A small, polar serine sits among the isoleucine, leucine and methionine side chains of one helix in the target, a BLUF domain-containing protein from Paraglaciecola. A 75-residue minibinder lays two helices over this serine and its surroundings.

Target sequence: MYQLIYVSDKVNTFVPSDMDSILCKARENNEKYGITGLLVELPQHFIQIIEGKQDDVEFAYKLISKDTRHHNLRVILATTTKTREMEAWAMGFSKDLDRSELNDALHILNSFSEKQKFSDIHGQSLKMLLKSLSPE

Starting binder: MTKEEELEEFLKAYKRRKKKYLKDLKDEKKLYEKNKDKLDKSDREIVKSMIRLIEKFIERLEKKKEEFLIKYLNN

Structure prediction before any mutation:
């Protein structure tokens, strides 16, 4: 399986209804191409992990990068695993998190989202966090 | 499902989750130790925050186990 994590910046004209359209299209495409992962919406950014067959993940990322509702996409991690590590595609966080945990997680994710350059250390830590935050 | 079967299912899930969090904690600490000379101040704070968050996950898991067992013994 291939895994890709990216962060992007929302466009200044982004409105809440854009999010509904993104979710609808993402659920359809991800189910069709066997893409699993997690999308996190932050106030000014998106962070996403996507997982699947390499050709499918690369195709999905190409479509994502053409979406005009965000820009300045930066890949944080691109790696392979022996087996699928995320079983579904979701947006948001596990309901099991308490308020203290959620606040800490959002603080960490905002810190990653403000960076322009990343190392393997960032990729490994962020992957672990996103997997822990996923619903399931 | 019987009361004993519910306990068995709970403990199985608890053990799986605890093993995962302990591995995540160990891996994050190793990442910090291996790379601390390469990390700037911002990155050090990110890694430390990650470690503390995993510790909170473990604390919540242990609290939930304790609550479950109290309920189980009282019924």
């Amino acid at each position: 399986m291939y895994q890709l994590i990216y962060v992007s910046d929302k466009v200044n004209t982004f409105v809440p209804s854009d999010m509904d359209s993104i979710l609808c299209k993402a659920r359809e495409n991800n189910e069709k191409y066997g893409i699993t992962g997690l999308l996190v919406e932050l106030p000014q950014h998106f962070i996403q992990i996507i997982e699947g067959k390499q050709d499918d993940v690369e195709f999905a990322y190409k479509l994502i990068s053409k979406d005009t509702r965000h820009h300045n996409l930066r890949v944080i991690l691109a790696t392979t695993t022996k087996t699928r590590e995320m079983e579904a595609w979701a947006m948001g966080f596990s309901k099991d998190l308490d308020r203290s945990e959620l606040n800490d997680a959002l603080h960490i994710l905002n810190s990653f989202s403000e960076k322009q350059k990343f190392s393997d250390i960032h990729g490994q830590s962020l992957k672990m966090l996103l997997k822990s935050l996923s619903p399931e | 499902m019987t009361k004993e079967e519910e306990l068995e299912e709970f403990l199985k899930a608890y053990k799986r989750r605890k093993k995962k969090y302990l591995k995540d904690l160990k891996d994050e600490k190793k990442l910090y130790e291996k790379n601390k000379d390469k990390l700037d101040k911002s990155d050090r704070e990110i890694v430390k925050s990650m470690i503390r968050l995993i510790e909170k996950f473990i604390e919540r898991l242990e609290k939930k186990k304790e609550e479950f067992l109290i309920k189980y013994l009282n019924n």

All binding outcomes here come from scoring the interfaces of predicted structures, so nothing is measured. Residues numbered 96 and above belong to the target, and the others named belong to the binder. Each candidate is made from the best design so far and compared with it, and only improvements are carried forward.

## Candidate 1: E28D

E28, on binder helix 1, hydrogen-bonds to that serine, target S125. Shortening it to aspartate lowers predicted affinity. D28 keeps the bond and touches M128, but K20 loses its bond to S132 and N35 leaves I121. These losses may outweigh the contacts gained.

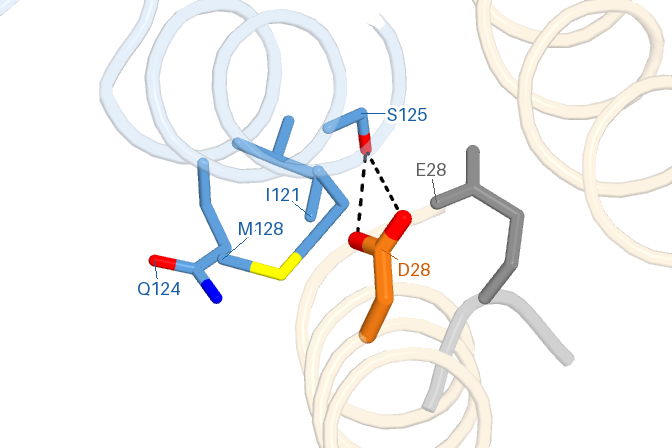
E28D, with the old side chain gray, the new one orange, and target I121, Q124, S125 and M128 blue. Dashes in these pictures mark polar contacts in a single prediction; the text follows the consensus of the predictions, so the two can differ.

## Candidate 2: D24N

Binder D24 rests against target M128. With asparagine in its place, computed binding goes up, and the swap is kept. N24 hydrogen-bonds to S132 in place of K20, while D27 takes up contact with M128. The amide can donate as well as accept hydrogen bonds, which probably suits the serine.

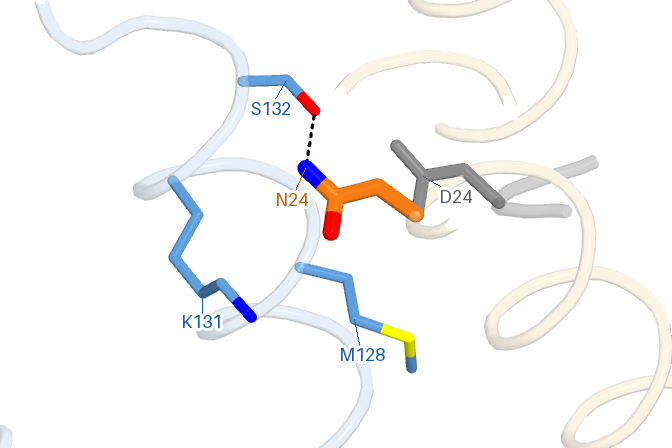
D24N beside target M128, K131 and S132.

## Candidate 3: L39M

L39, in a binder loop, touches target I121. Methionine leaves predicted affinity about the same. It makes the same contact, so either hydrophobic side chain seems adequate.

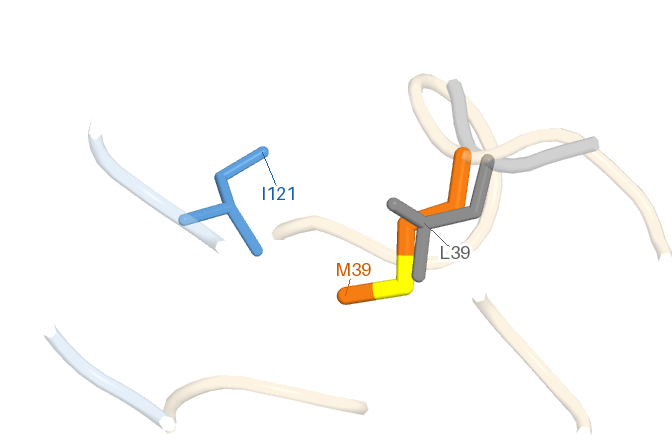
L39M next to target I121.

## Candidate 4: F57L

F57, on binder helix 2, lies against target L97, E101, S132 and L133. Computed binding holds steady with leucine. The L133 contact disappears, but neighboring L53 reaches L129, perhaps compensating.

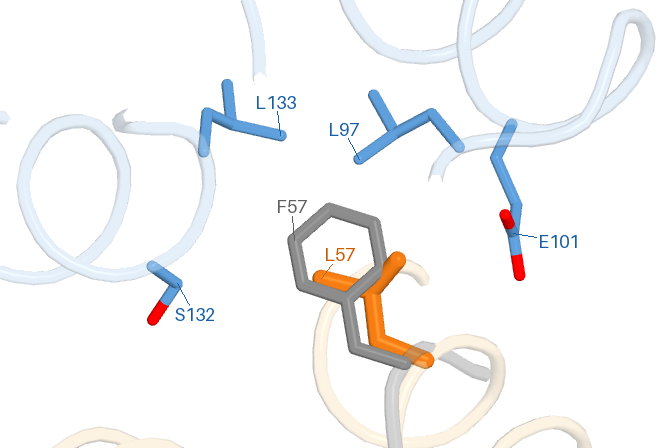
F57L among target L97, E101, S132 and L133.

## Candidate 5: E28K

This swap reverses the charge of E28, which bonds to S125 and now also touches M128. The modelled interaction gets much weaker. K28 still meets M128 but bonds to the backbone of S125, suggesting that lysine cannot replace a carboxylate as the hydroxyl's partner.

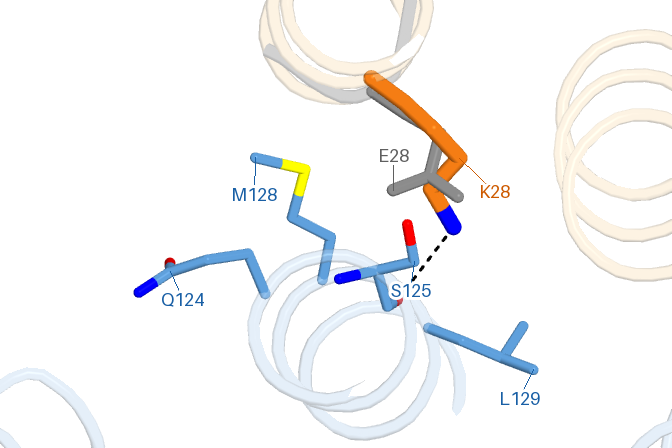
E28K near target Q124, S125, M128 and L129.

## Candidate 6: K20M/R60M

K20 hydrogen-bonds to the backbone of target K131, while R60 touches D96 and forms a salt bridge with E101. Replacing both with methionine is expected to hurt. The methionines still touch the target, but the bond and the bridge are gone. Either loss could be responsible.

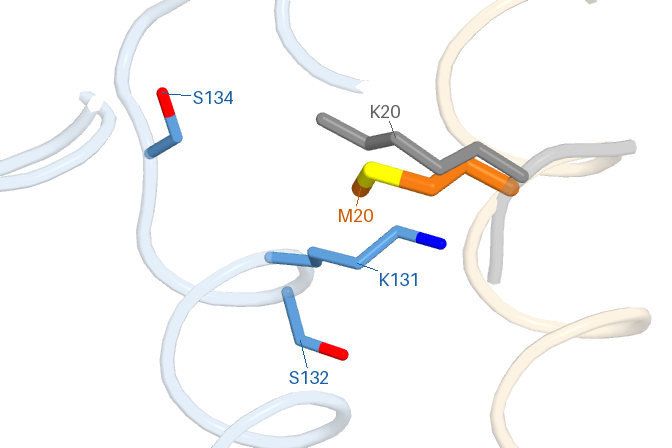
K20M with target K131, S132 and S134.

## Candidate 7: N24R/L53F

N24 bonds to S132, and L53 nestles against E101, D104 and A105. When both are enlarged, predicted affinity decreases sharply, and the binder cannot be placed reliably. Crowding is plausible, though neither swap can be blamed alone.

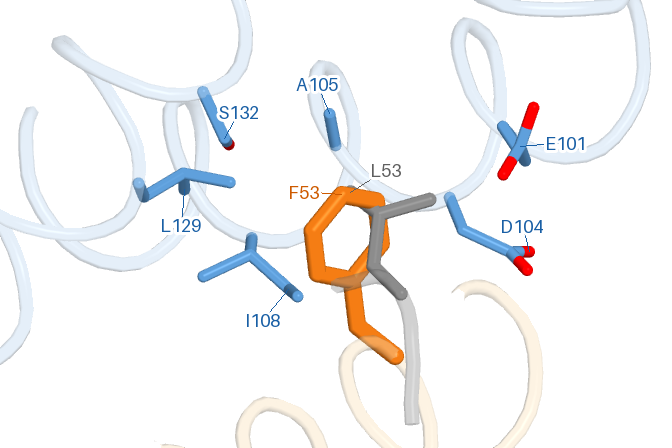
L53F amid target E101, D104, A105, I108 and L129.

## Candidate 8: Y21R

Binder Y21 leans on target S132. With arginine there, computed binding goes far down. R21 only grazes D96, the bond from N24 to S132 disappears, and M50 and F57 lose some packing. The ring may help seat the binder as a whole.

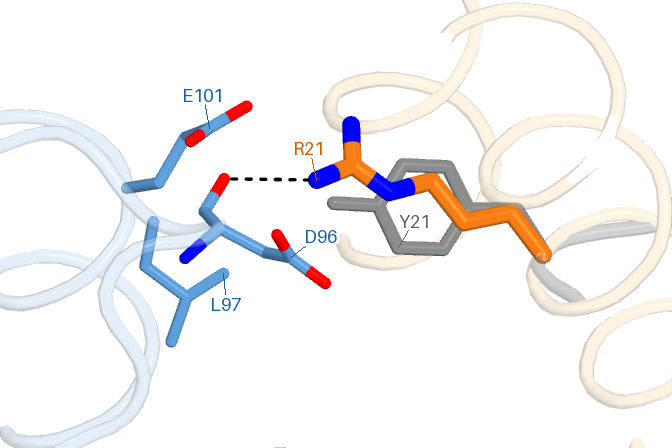
Y21R near target D96, L97 and E101, with the old binder laid onto the new pose.

## Candidate 9: R16Y/E28D

R16 scarcely reaches target E136, while E28 bonds to S125 and touches M128. Predicted affinity is higher with the pair of swaps, and both are carried forward. Y16 bonds to the E136 backbone, D28 preserves the glutamate's contacts, and V47, L53 and I54 gain packing. This candidate alone cannot apportion the credit.

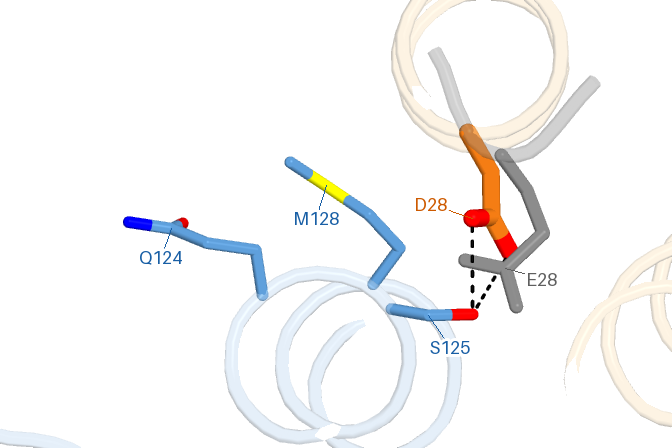
E28D facing target Q124, S125 and M128.

## Candidate 10: Y16R

Y16, bonded to the E136 backbone, reverts to arginine while D28 stays. The modelled interaction gets weaker. R16 again hardly meets E136, so the tyrosine itself contributes, probably through that hydrogen bond.

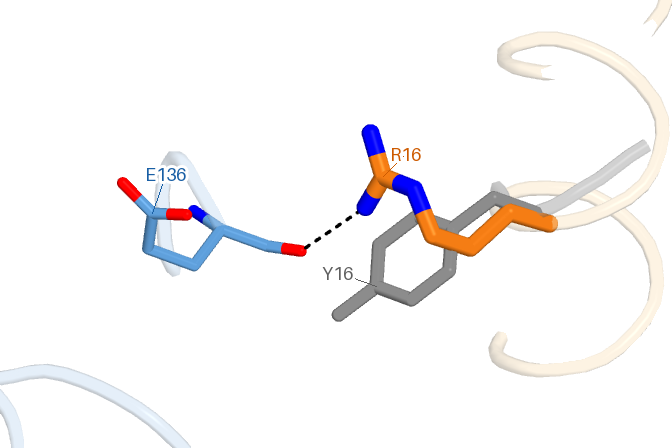
Y16R beside target E136.

## Candidate 11: L53R/F57H

Between them, L53 and F57 cover a target patch that includes L97, A105, L129 and L133. With arginine and histidine, predicted affinity is far lower. No dependable binding arrangement emerges, possibly because polar groups are costly to bury against this patch.

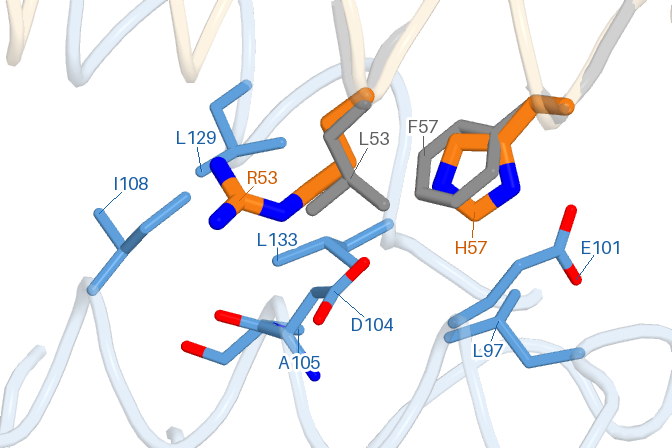
L53R/F57H laid onto the earlier design's pose, near target L97, A105, L129 and L133.

## Candidate 12: R60H

R60 pairs with the charge of E101 and bonds to the D96 backbone. Histidine makes little difference to computed binding. H60 hydrogen-bonds to E101 and touches D98, apparently an adequate substitute for the salt bridge.

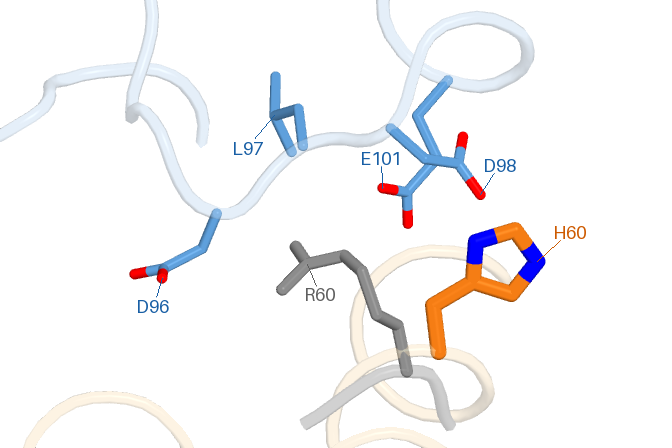
R60H with target D96, L97, D98 and E101.

## Candidate 13: L53K

L53 contacts E101, D104, A105 and L129. Lysine is expected to hurt badly, and the binder's position becomes uncertain. Despite the nearby acids, this spot probably needs a nonpolar side chain against A105 and L129.

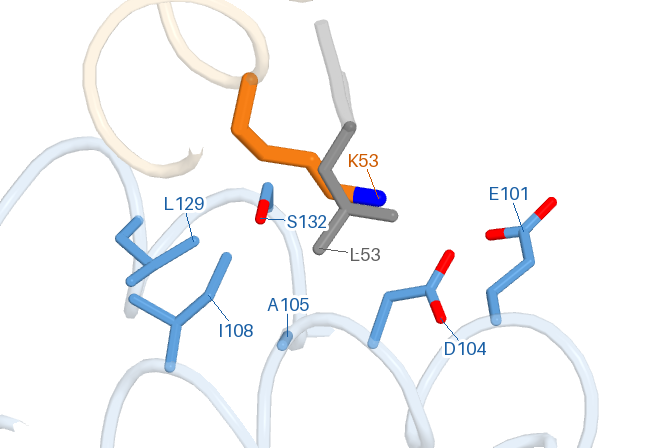
L53K among target E101, D104, A105, I108 and L129.

## Candidate 14: L31P

L31, on helix 1, touches I121, Q124 and S125. Predicted affinity is essentially unchanged with proline. P31 retains only Q124, and proline usually strains a helix, but new contacts from N24, D27 and V47 may offset the cost.

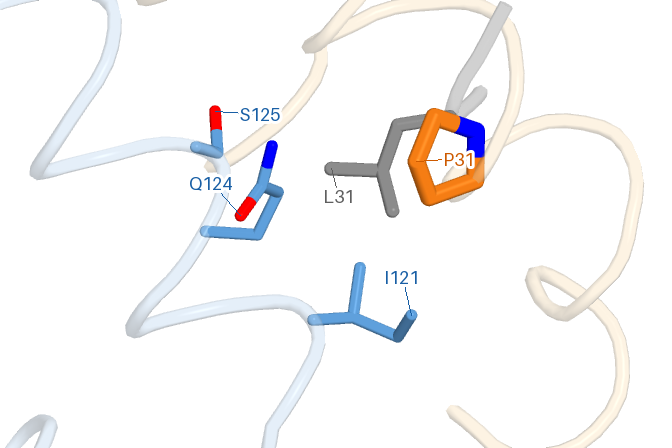
L31P against target I121, Q124 and S125.

## Candidate 15: D28Q

D28 bonds to S125 and lies against M128. Predicted affinity decreases with glutamine. Q28 keeps both partners and adds a bond to the S125 backbone, yet Y16 loses its bond and V47 leaves S125. The neutral amide may seat the binder less well than an acid does.

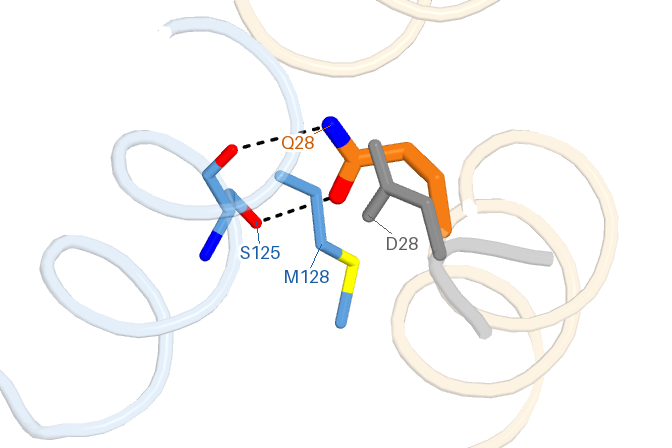
D28Q beside target S125 and M128.

## Candidate 16: N35M

Binder N35 touches target I121. On the swap to methionine, computed binding goes down steeply. M35 touches the same residue, and the contacts offer no explanation.

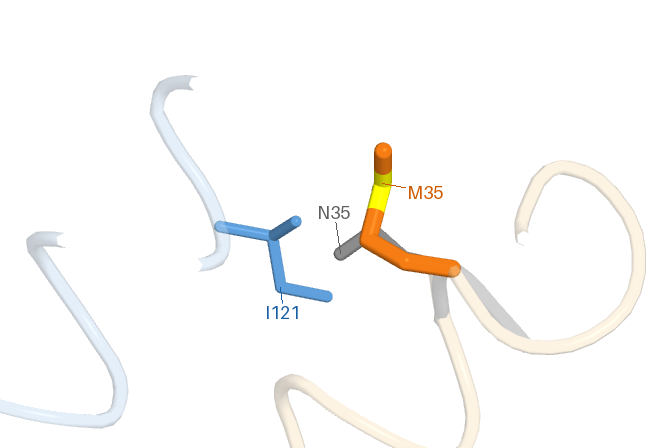
N35M next to target I121.

## Candidate 17: N24D

N24 now hydrogen-bonds to both K131 and S132. Restoring aspartate makes the modelled interaction much weaker. D24 forms a salt bridge with K131 but gives up S132, and Y16 loses its bond to E136. As in candidate 2, the amide's bond to the serine appears valuable.

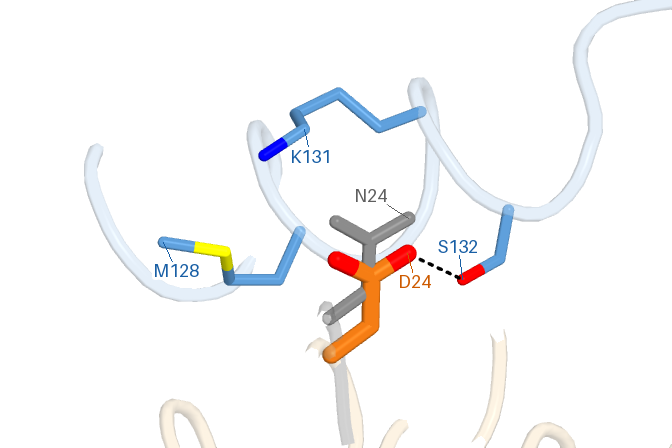
N24D near target M128, K131 and S132.

## Candidate 18: L61N

L61, on helix 2, has no consistent contact with the target. Predicted affinity increases with asparagine, and the swap is kept. N61 has no lasting partner on the target either. Elsewhere Y16 gains packing against E136 and K20 loses its bond to K131, which leaves the cause unclear.

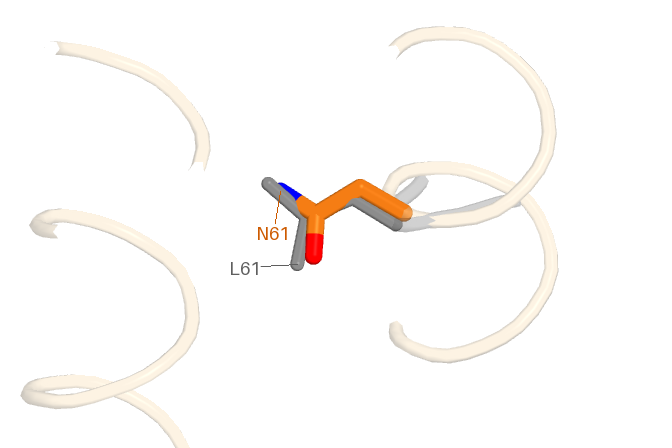
L61N, with no target residue close enough to draw.

## Candidate 19: V47R

Binder V47 sits against target S125. Predicted affinity is much lower with arginine. R47 bonds to S125 and D43 gains a salt bridge to K115, but packing is lost between D28 and S125, M50 and L126, and R17 and D96. The bulky, charged side chain probably disturbs a close fit.

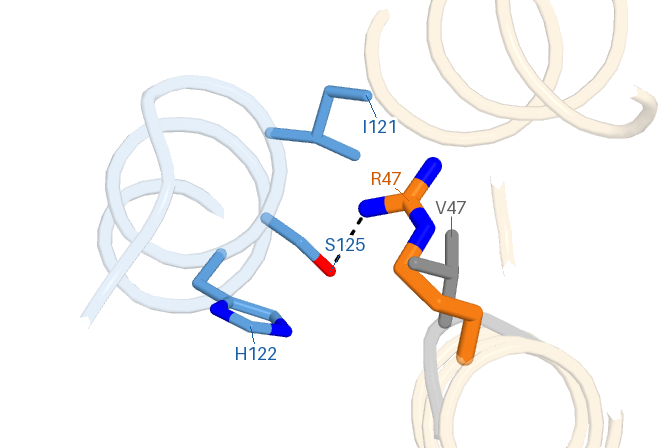
V47R with target I121, H122 and S125.

## What the target favors

Candidate 18 is the best design overall. It carries R16Y/D24N/E28D/L61N, and its predicted affinity is far higher than that of the start, with a confidently modelled interface.

Final binder: MTKEEELEEFLKAYKYRKKKYLKNLKDDKKLYEKNKDKLDKSDREIVKSMIRLIEKFIERNEKKKEEFLIKYLNN

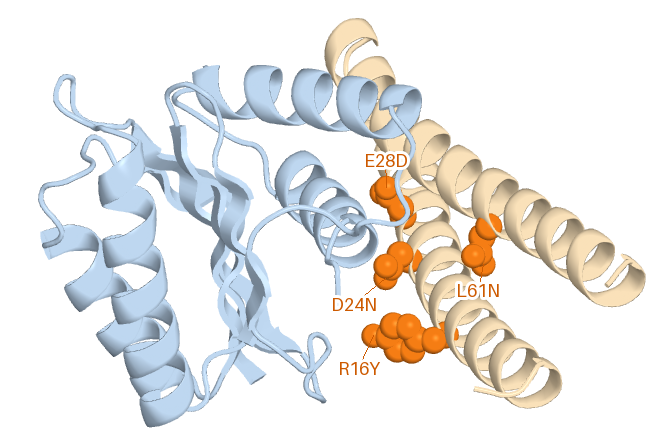
The final complex, with the target pale blue, the binder pale orange and the changed side chains as orange spheres.

The predictions favor a hydrophobic face on binder helix 2, where M50, L53, I54 and F57 gather around target L129. Leucine suits position 53, either phenylalanine or leucine serves at 57, and compact valine fits at 47. Along helix 1 they favor tyrosines at 16 and 21, asparagine at 24 to bond with S132, and an acid at 28 to bond with S125, although aspartate is not shown to be better than glutamate there.

At the edges, the models accept leucine or methionine at 39 and arginine or histidine at 60, and they prefer asparagine at 35 and 61 for reasons the contacts leave open. They disfavor positive charge at 21, 28, 47 and 53, aspartate at 24, and methionines at 20 and 60 together. Above all, they weigh against adding a hydrogen bond or salt bridge at the expense of the surrounding fit.